# A nanobody against a bacterial HepT-like domain-containing protein

The target is a bacterial HepT-like domain-containing protein.

Target sequence: MLWSAGTRGYFMNKQTILEQVRWELGCLERLEYLARELYAVPEAARRPWDAAAAAKYISDMFRGLENLCKRKSRYLSEPFPEGPDSHAQILKDFLGPEGPGHTLDPEIVHRLRLYKGFRHRFIHGYGFELDWEVVEEPLRLLPETIDALRVTWNLWLDSLP

Starting nanobody, numbered sequentially along the chain: QVKLEESGGGLVQAGGSLRLSCAASGRTSSIYAMGWFRQTPGKERELVAAIALRTGYTHYADSVKGRFTISRDNAKSTVYLQMNSLKPEDTAVYYCAAHQSGSSQSYWGPGTQVTVSS

In silico complex, binder last:
């Protein structure tokens, strides 16, 4: 006998996932603002730590995306990747045919893959070893990438019964 | 509080075009995304197109890519849906939706009927 789709909902109510996703999207919105402010700083006023701040913003965007994916998995009672390769698998699942990101424009998908590699290399190093030239273009593109994620996750919320 | 109002719906022959408008009023300054959904009787509401107001990022359903274009006029708090090469399958009530930063819910318009005759 086929049980109803409502069995999954017995473990977490819809109001909880709406609040959790909304909170994370708010954090991404603040991050978008910070990225725009940092990129707007003229070269003559750039501080020695601005490249480290840019790298941190990129890393935080991925943290926000992974938090969203985790909340989705908990709501749907689905397994969530853990262990050394979890970051790559989380992104793969997000972009896969069942993930919220499966219809993202190819340019956004490309940026997310580059940002994943960037996060790994720069989150584990000293900030003073970063050159502005390495982070400038990723930082410039970050607001649009965040907006794409916010649209994508709102569409996922809208799809919930 | 945000209020949305659609306009531009109507009857059109297959292959024709329509342009829908959605004007937002009220506390519009923190609306960060708007979009269009459509619904036919007996089916679930489906996404058509969405636009992020700050950056202009757009998203389209596969069924309308290349035929429909979403655009914005931030000064007027208005989004548009240009619908070209219309098909009978596009017949539906079209709803405007908006999401506001810090909001507890999405906002929806009352809808506008689009009917495409063969």
């Amino acid at each position: 006998m086929l049980w109803s789709a409502g069995t999954r909902g017995y473990f977490m109510n819809k109001q909880t996932i709406l609040e959790q996703v909304r909170w994370e999207l708010g954090c991404l919105e603040r991050l978008e603002y910070l990225a725009r402010e940092l990129y707007a700083v003229p070269e003559a006023a750039r501080r020695p730590w601005d490249a480290a701040a840019a790298a941190k913003y990129i890393s935080d965007m991925f943290r926000g995306l992974e938090n969203l994916c985790k909340r989705k998995s908990r709501y749907l009672s689905e397994p969530f990747p853990e262990g050394p390769d979890s970051h790559a698998q989380i992104l793969k699942d997000f972009l896969g045919p069942e993930g919220p990101g499966h219809t993202l424009d190819p340019e956004i998908v490309h940026r997310l893959r580059l940002y994943k590699g960037f996060r790994h290399r720069f989150i584990h190093g000293y900030g003073f070893e970063l050159d502005w030239e390495v982070v400038e273009e990723p930082l410039r593109l970050l607001p649009e990438t965040i907006d794409a994620l916010r649209v994508t996750w709102n569409l996922w919320l809208d799809s919930l019964p | 509080q945000v209020k949305l109002e659609e306009s531009g719906g109507g009857l059109v022959q297959a292959g024709g075009s329509l342009r829908l408008s959605c004007a937002a009023s009220g506390r519009t300054s923190s609306i960060y995304a708007m979009g269009w959904f459509r619904q036919t009787p007996g089916k679930e509401r489906e996404l058509v197109a969405a636009i992020a107001l700050r950056t202009g990022y757009t998203h389209y359903a596969d069924s309308v890519k290349g035929r429909f274009t979403i655009s914005r006029d931030n000064a007027k708090s208005t989004v548009y849906l240009q619908m070209n090469s219309l098909k009978p399958e596009d017949t539906a009530v079209y709803y405007c939706a908006a999401h506001q930063s810090g909001s507890s819910q999405s906002y929806w318009g009352p809808g506008t009927q689009v009917t495409v005759s063969s």

All structures and binding outcomes described here come from computational prediction, and none has been measured.

## The CDR3 flank, CDR2 and CDR1

The first step, S106G in the nanobody's CDR3, is predicted to diminish binding relative to the starting design, which serves as the parent (the best design so far). S106 only grazes target D158, and with glycine the complex cannot be modelled reliably. So marginal a contact hardly explains the loss, although glycine's extra backbone freedom may loosen the loop.

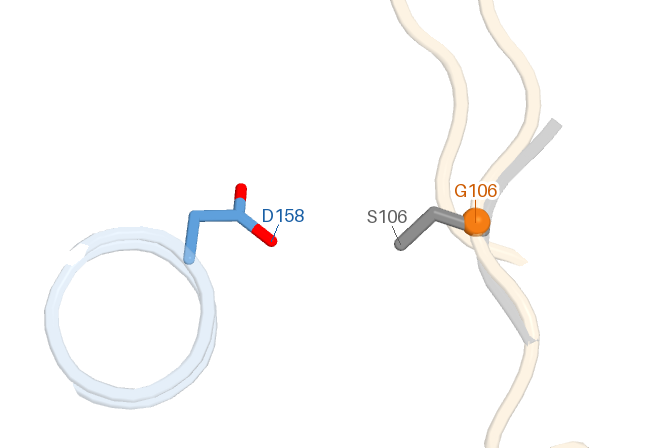
S106G near target D158, with the old side chain in gray, the new one in orange and target residues in blue. Throughout, dashed lines are the polar contacts of just the one model drawn; the text follows the consensus of the predictions, so the two can differ.

With R54S in CDR2, predicted binding is weaker. R54 lies against target R36, an apparently awkward pairing of positive charges, yet the serine variant has no dependable binding geometry. The surface supplied by the long arginine side chain may be worth more than the repulsion costs.

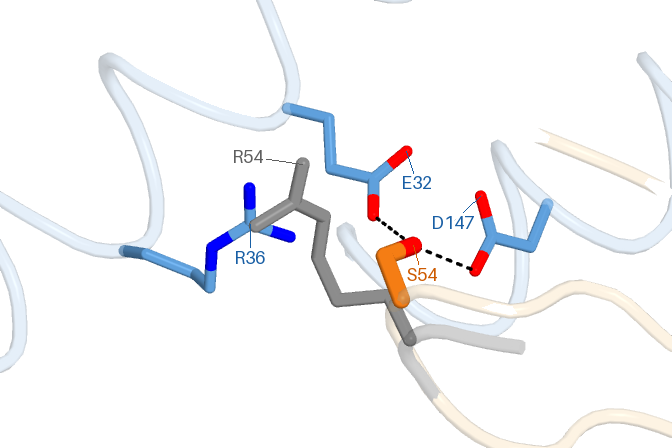
R54S with target E32, R36 and D147.

Y57F, also in CDR2, is disfavored by the calculation. Y57 rests on target I108, E144 and A148, and the placement of the nanobody becomes uncertain once its hydroxyl is removed. The model shows no hydrogen bond from this group, so the cause is unclear, but a ring with a polar tip plausibly suits a patch that is partly hydrophobic and partly acidic.

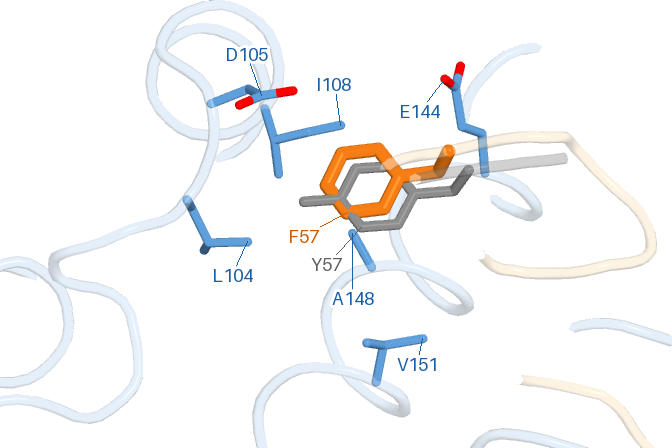
Y57F among target residues including I108, E144 and A148.

In CDR1, the swap Y32P makes the modelled interaction weaker. The parent's tyrosine lies along target R150 and hydrogen bonds to target N154, whereas the proline variant cannot be placed with confidence. Proline has neither the reach nor the hydroxyl for these contacts, and it may also distort the loop.

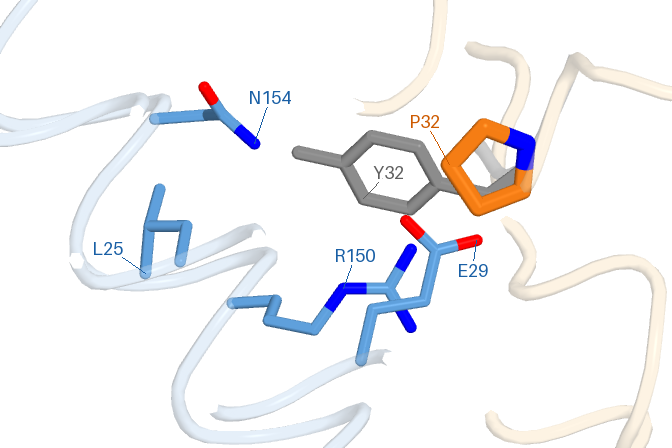
Y32P with target L25, E29, R150 and N154.

The combination Y32R/H99F/S101L is inferior by the score. In the parent, Y32 engages target R150 and N154, CDR3 residue H99 leans on N154, and S101 hydrogen bonds to target E29. The variant yields no trustworthy complex. Arginine would bring a positive charge close to R150, and leucine cannot donate a side-chain hydrogen bond to E29, but the loss cannot be assigned to any one swap.

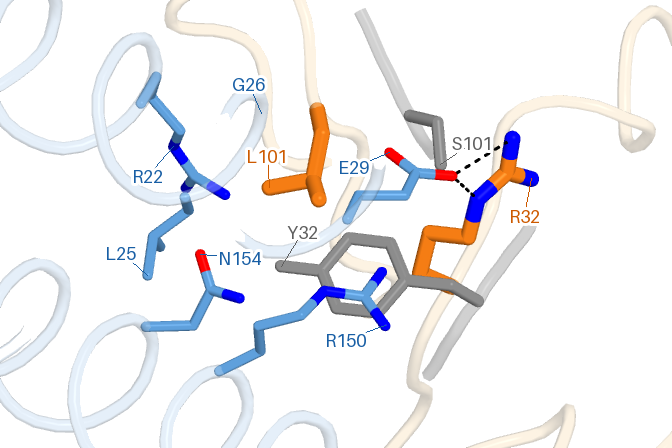
The Y32R and S101L swaps, with target residues including E29, R150 and N154.

## The helix from target D147 to D158

H99F/Q105L/S106Y, entirely within CDR3, is predicted to boost binding. Where histidine touched target N154, F99 settles against target V151 and L155, a hydrophobic surface well suited to a phenyl ring. L105 brushes N154, whereas glutamine had no persistent partner. Y106 reaches much farther than serine, lying against target D158 and hydrogen bonding to the backbone of N154. Elsewhere, nanobody Y32 gains a hydrogen bond to the backbone of target R150.

Fuller coverage of this helix probably underlies the gain, though the swaps share the credit. H99F also appeared in the preceding step, which shows how little a combined result says about each member. All three swaps are carried into the new parent.

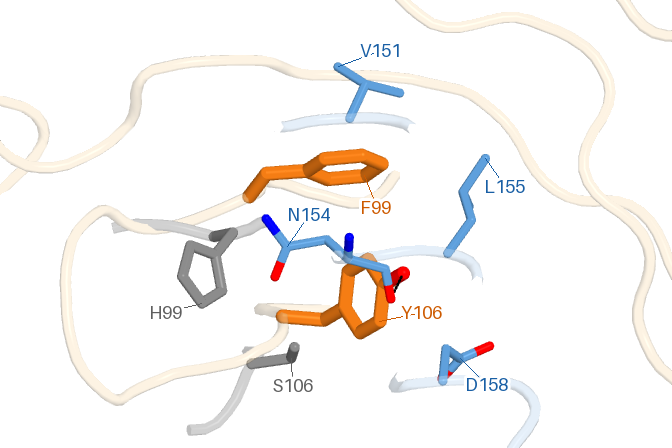
The H99F and S106Y swaps beside target V151, N154, L155 and D158.

Predicted binding is much weaker with Y57W. In this parent, the CDR2 tyrosine contacts target I108, E144, D147 and A148, and tryptophan leaves the docking unresolved. Its larger ring system may not fit between these residues. Taken with Y57F, the result suggests that aromatic character is not enough, and that tyrosine's shape and hydroxyl both matter.

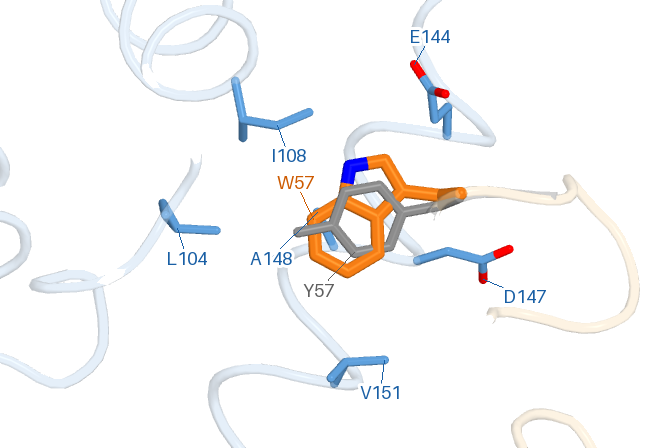
Y57W laid onto the parent's pose, with target residues including I108, E144, D147 and A148.

F99I leaves the modelled interaction essentially unchanged. Isoleucine touches target N154 in place of V151 and L155, while R45 in the nanobody framework forms a salt bridge with target D158. That new pairing may offset the lost hydrophobic contact. An aromatic ring is thus dispensable in this background, but with no advantage to the swap, the parent keeps F99.

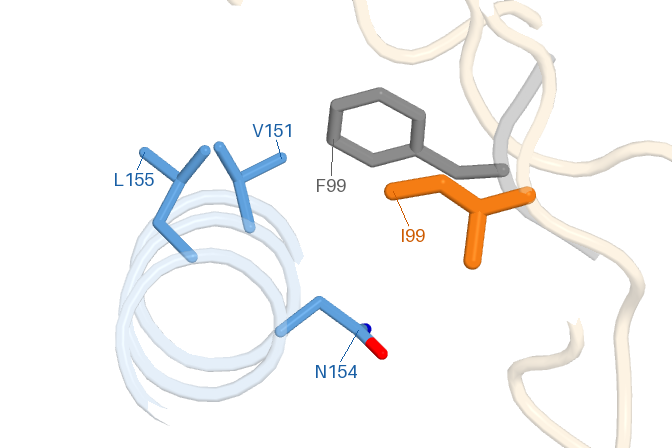
F99I beside target V151, N154 and L155.

The CDR3 set F99Y/S101Q/L105F is strongly disfavored by the calculation. Y99 contacts target N154 instead of V151 and L155. Q101 lies against target E29 and preserves the hydrogen bond to it, but lacks the one serine made to target R150. F105 skims target R22, where leucine had skimmed N154, and nanobody Y32 loses its bond to the R150 backbone. The combined weakening around R150 and the hydrophobic patch is a plausible cause, with no single swap isolated.

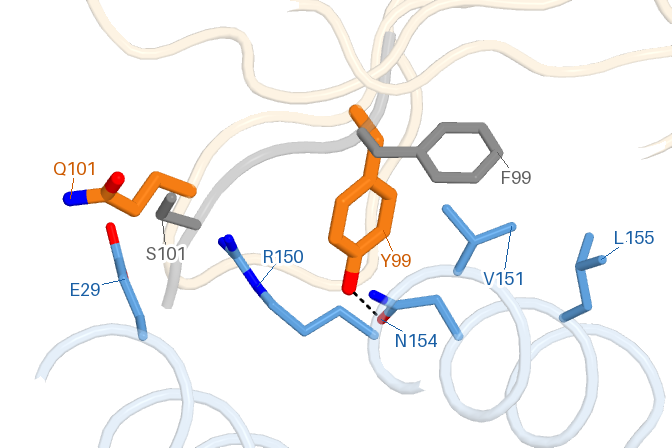
The S101Q and F99Y swaps, with target E29, R150, V151, N154 and L155.

Y32V is predicted to diminish binding sharply. By now the CDR1 tyrosine lies against target R150 and hydrogen bonds to both its backbone and target N154. With valine, no reliable arrangement of the two proteins emerges. Since an ordinary small residue fares poorly too, proline's backbone constraint need not be the reason for the earlier loss. The simpler inference is that this site needs tyrosine's long ring and polar end.

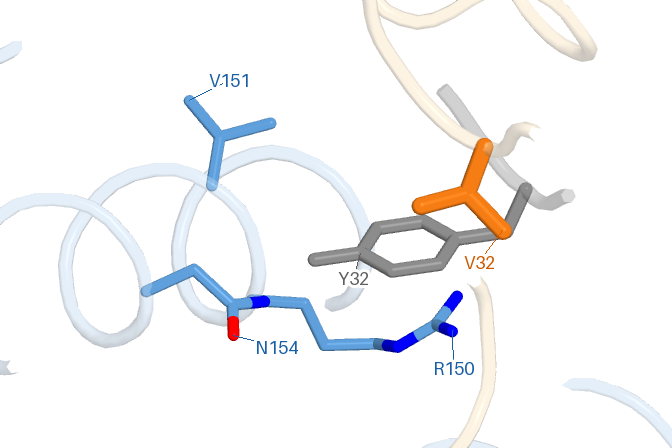
Y32V with target R150, V151 and N154.

With Y57I/F99R/S103T, the modelled interaction gets much weaker. The swaps remove the CDR2 ring that covers target I108, E144, D147 and A148, put a charge at the CDR3 position facing target V151 and L155, and add a branch to a serine that just reaches target R22. The variant's geometry is too uncertain to read contacts from. Either of the first two swaps could reasonably be costly, and the effect of S103T is unknown.

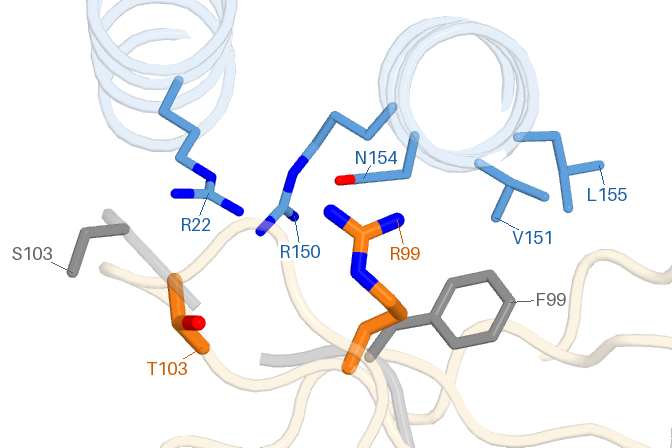
The F99R and S103T swaps laid onto the parent's pose, with target R22, R150, V151, N154 and L155.

F99H/L105F/Y106S, which restores the starting residues at nanobody positions 99 and 106, is inferior by the score. H99 returns from target V151 and L155 to N154. S106 has no lasting contact, so tyrosine's bond to the N154 backbone and its contact with target D158 disappear. F105 does lie against D158, but apparently cannot compensate. This supports the value of F99, L105 and Y106 as a group without ranking them.

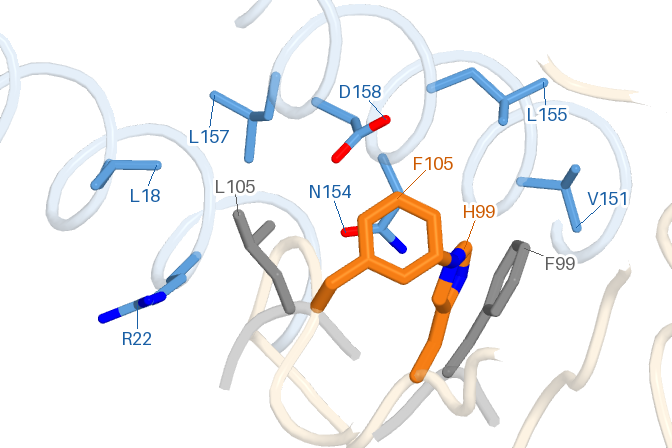
The F99H and L105F swaps, with target residues including V151, N154, L155 and D158.

## The CDR3 loop around target R22, and the CDR2 edge

S104P in CDR3 is predicted to boost binding greatly. The serine makes only glancing contact with target R22, and the proline has no steady partner at all, while nanobody Y57 gains contact with target V151. These small changes do not account for so large an effect. Proline restricts backbone rotation, so it may hold the loop in a shape suited to binding. The swap is retained in the parent.

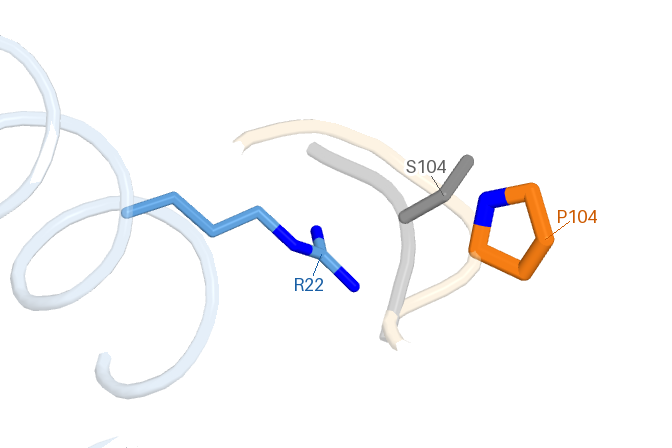
S104P near target R22.

Predicted binding is stronger again with the adjacent swap, S103G. Serine sat at the fringe of target R22, whereas G103 hydrogen bonds to it through the backbone, as the backbones of nanobody Q100 and P104 now do. F99 also regains contact with target L155, although S101 gives up its hydrogen bond to target R150.

Glycine can adopt backbone angles that are unfavorable for other residues, and beside a rigid proline it may let the loop turn its carbonyl oxygens toward the arginine's positively charged end. This variant becomes the parent.

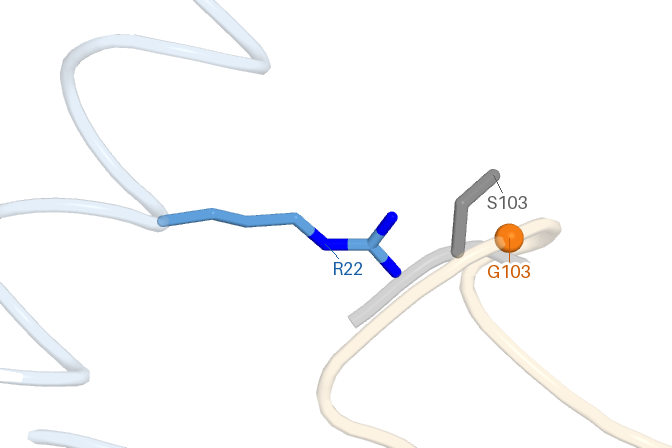
S103G near target R22.

F99L makes the modelled interaction far weaker. In the current parent, F99 touches target N154 and L155, and leucine keeps only the N154 contact. The effect spreads along CDR3: Q100 loses its backbone hydrogen bond to target R22, and Y106 loses its bonds to target N154 and D158. The phenyl ring may therefore help brace the loop. Isoleucine was tolerated earlier, but both the side chain and the surrounding loop differ between the two steps, so either could explain the contrast.

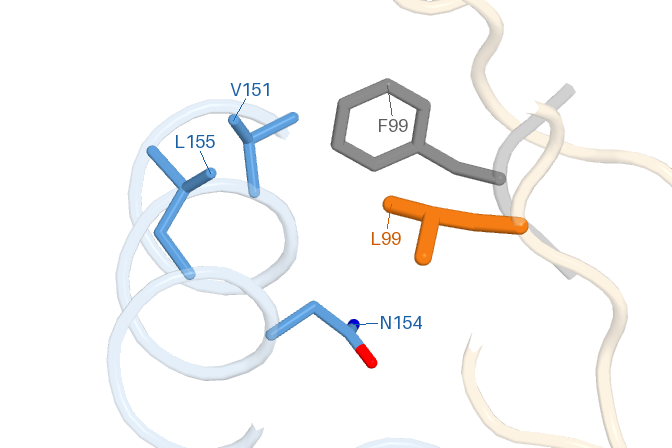
F99L beside target V151, N154 and L155.

T55I/G102D/L105I is markedly inferior by the score. In the parent, CDR2 residue T55 nestles against target P143, E144 and D147 and hydrogen bonds to D147. In CDR3, G102 lightly touches target R22, and L105 now rests against target L18, L157 and D158. No credible complex is obtained for the variant. Isoleucine lacks threonine's hydroxyl, aspartate could constrain the turn despite having a charge complementary to R22, and a differently branched side chain at 105 might fit less well. Their contributions cannot be separated.

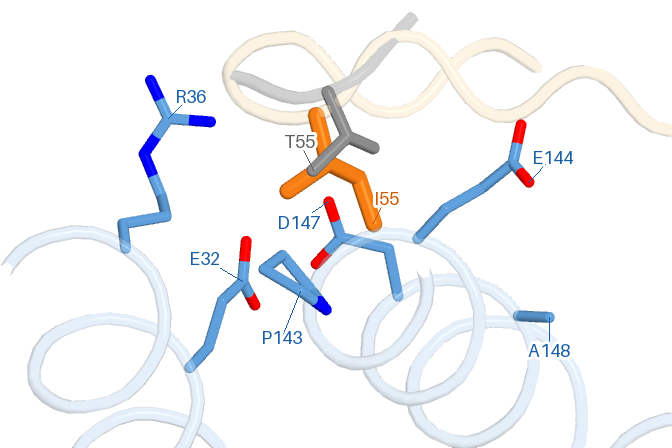
T55I laid onto the parent's pose, with target residues including P143, E144 and D147.

## The assembled interface

The best design overall carries H99F/S103G/S104P/Q105L/S106Y, all in CDR3. Its interface is modelled with confidence, and its predicted binding is much stronger than that of the starting nanobody.

Final sequence: QVKLEESGGGLVQAGGSLRLSCAASGRTSSIYAMGWFRQTPGKERELVAAIALRTGYTHYADSVKGRFTISRDNAKSTVYLQMNSLKPEDTAVYYCAAFQSGGPLYYWGPGTQVTVSS

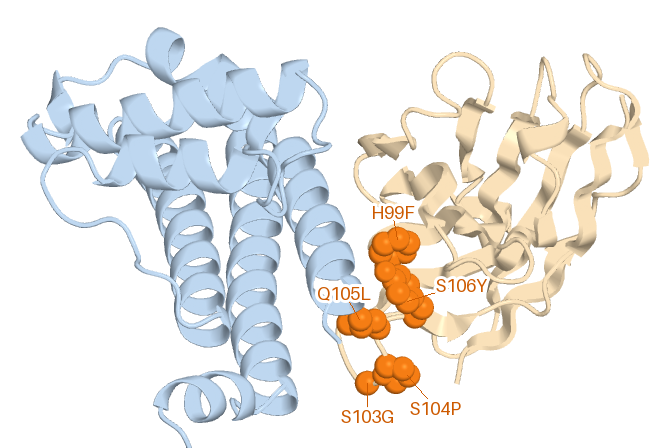
The final complex, with the target in pale blue, the nanobody in pale orange and the side chains that differ from the start as orange spheres.

## What the target wants from a binder

The predictions favor broad coverage of the target helix running from P143 to D158. They prefer tyrosine at nanobody position 32, against target R150 and N154, and at position 57, over target I108, E144, D147 and A148. Nanobody T55 offers a small hydrogen-bonding side chain to target D147, though it is never varied alone, and R54 is preferred to serine despite neighboring target R36.

Target L155 is met by hydrophobic groups, namely nanobody F99 and framework residues F37 and L47. Toward the end of the helix, the favored design places L105 against target L18 and L157, and Y106 where it can hydrogen bond to target N154 and D158. A salt bridge from framework K65 to target D105 is also modelled, but its importance is untested.

Target R22 appears best served by backbone hydrogen bonds, here from nanobody positions 100, 101, 103 and 104. The calculation favors glycine at 103 followed by proline at 104, probably for the loop shape they allow.

The predictions argue against replacing Y32 or Y57, even with another aromatic residue at 57, against serine at 54 or glycine at 106, and against exchanging F99 for leucine once the loop is arranged around target R22.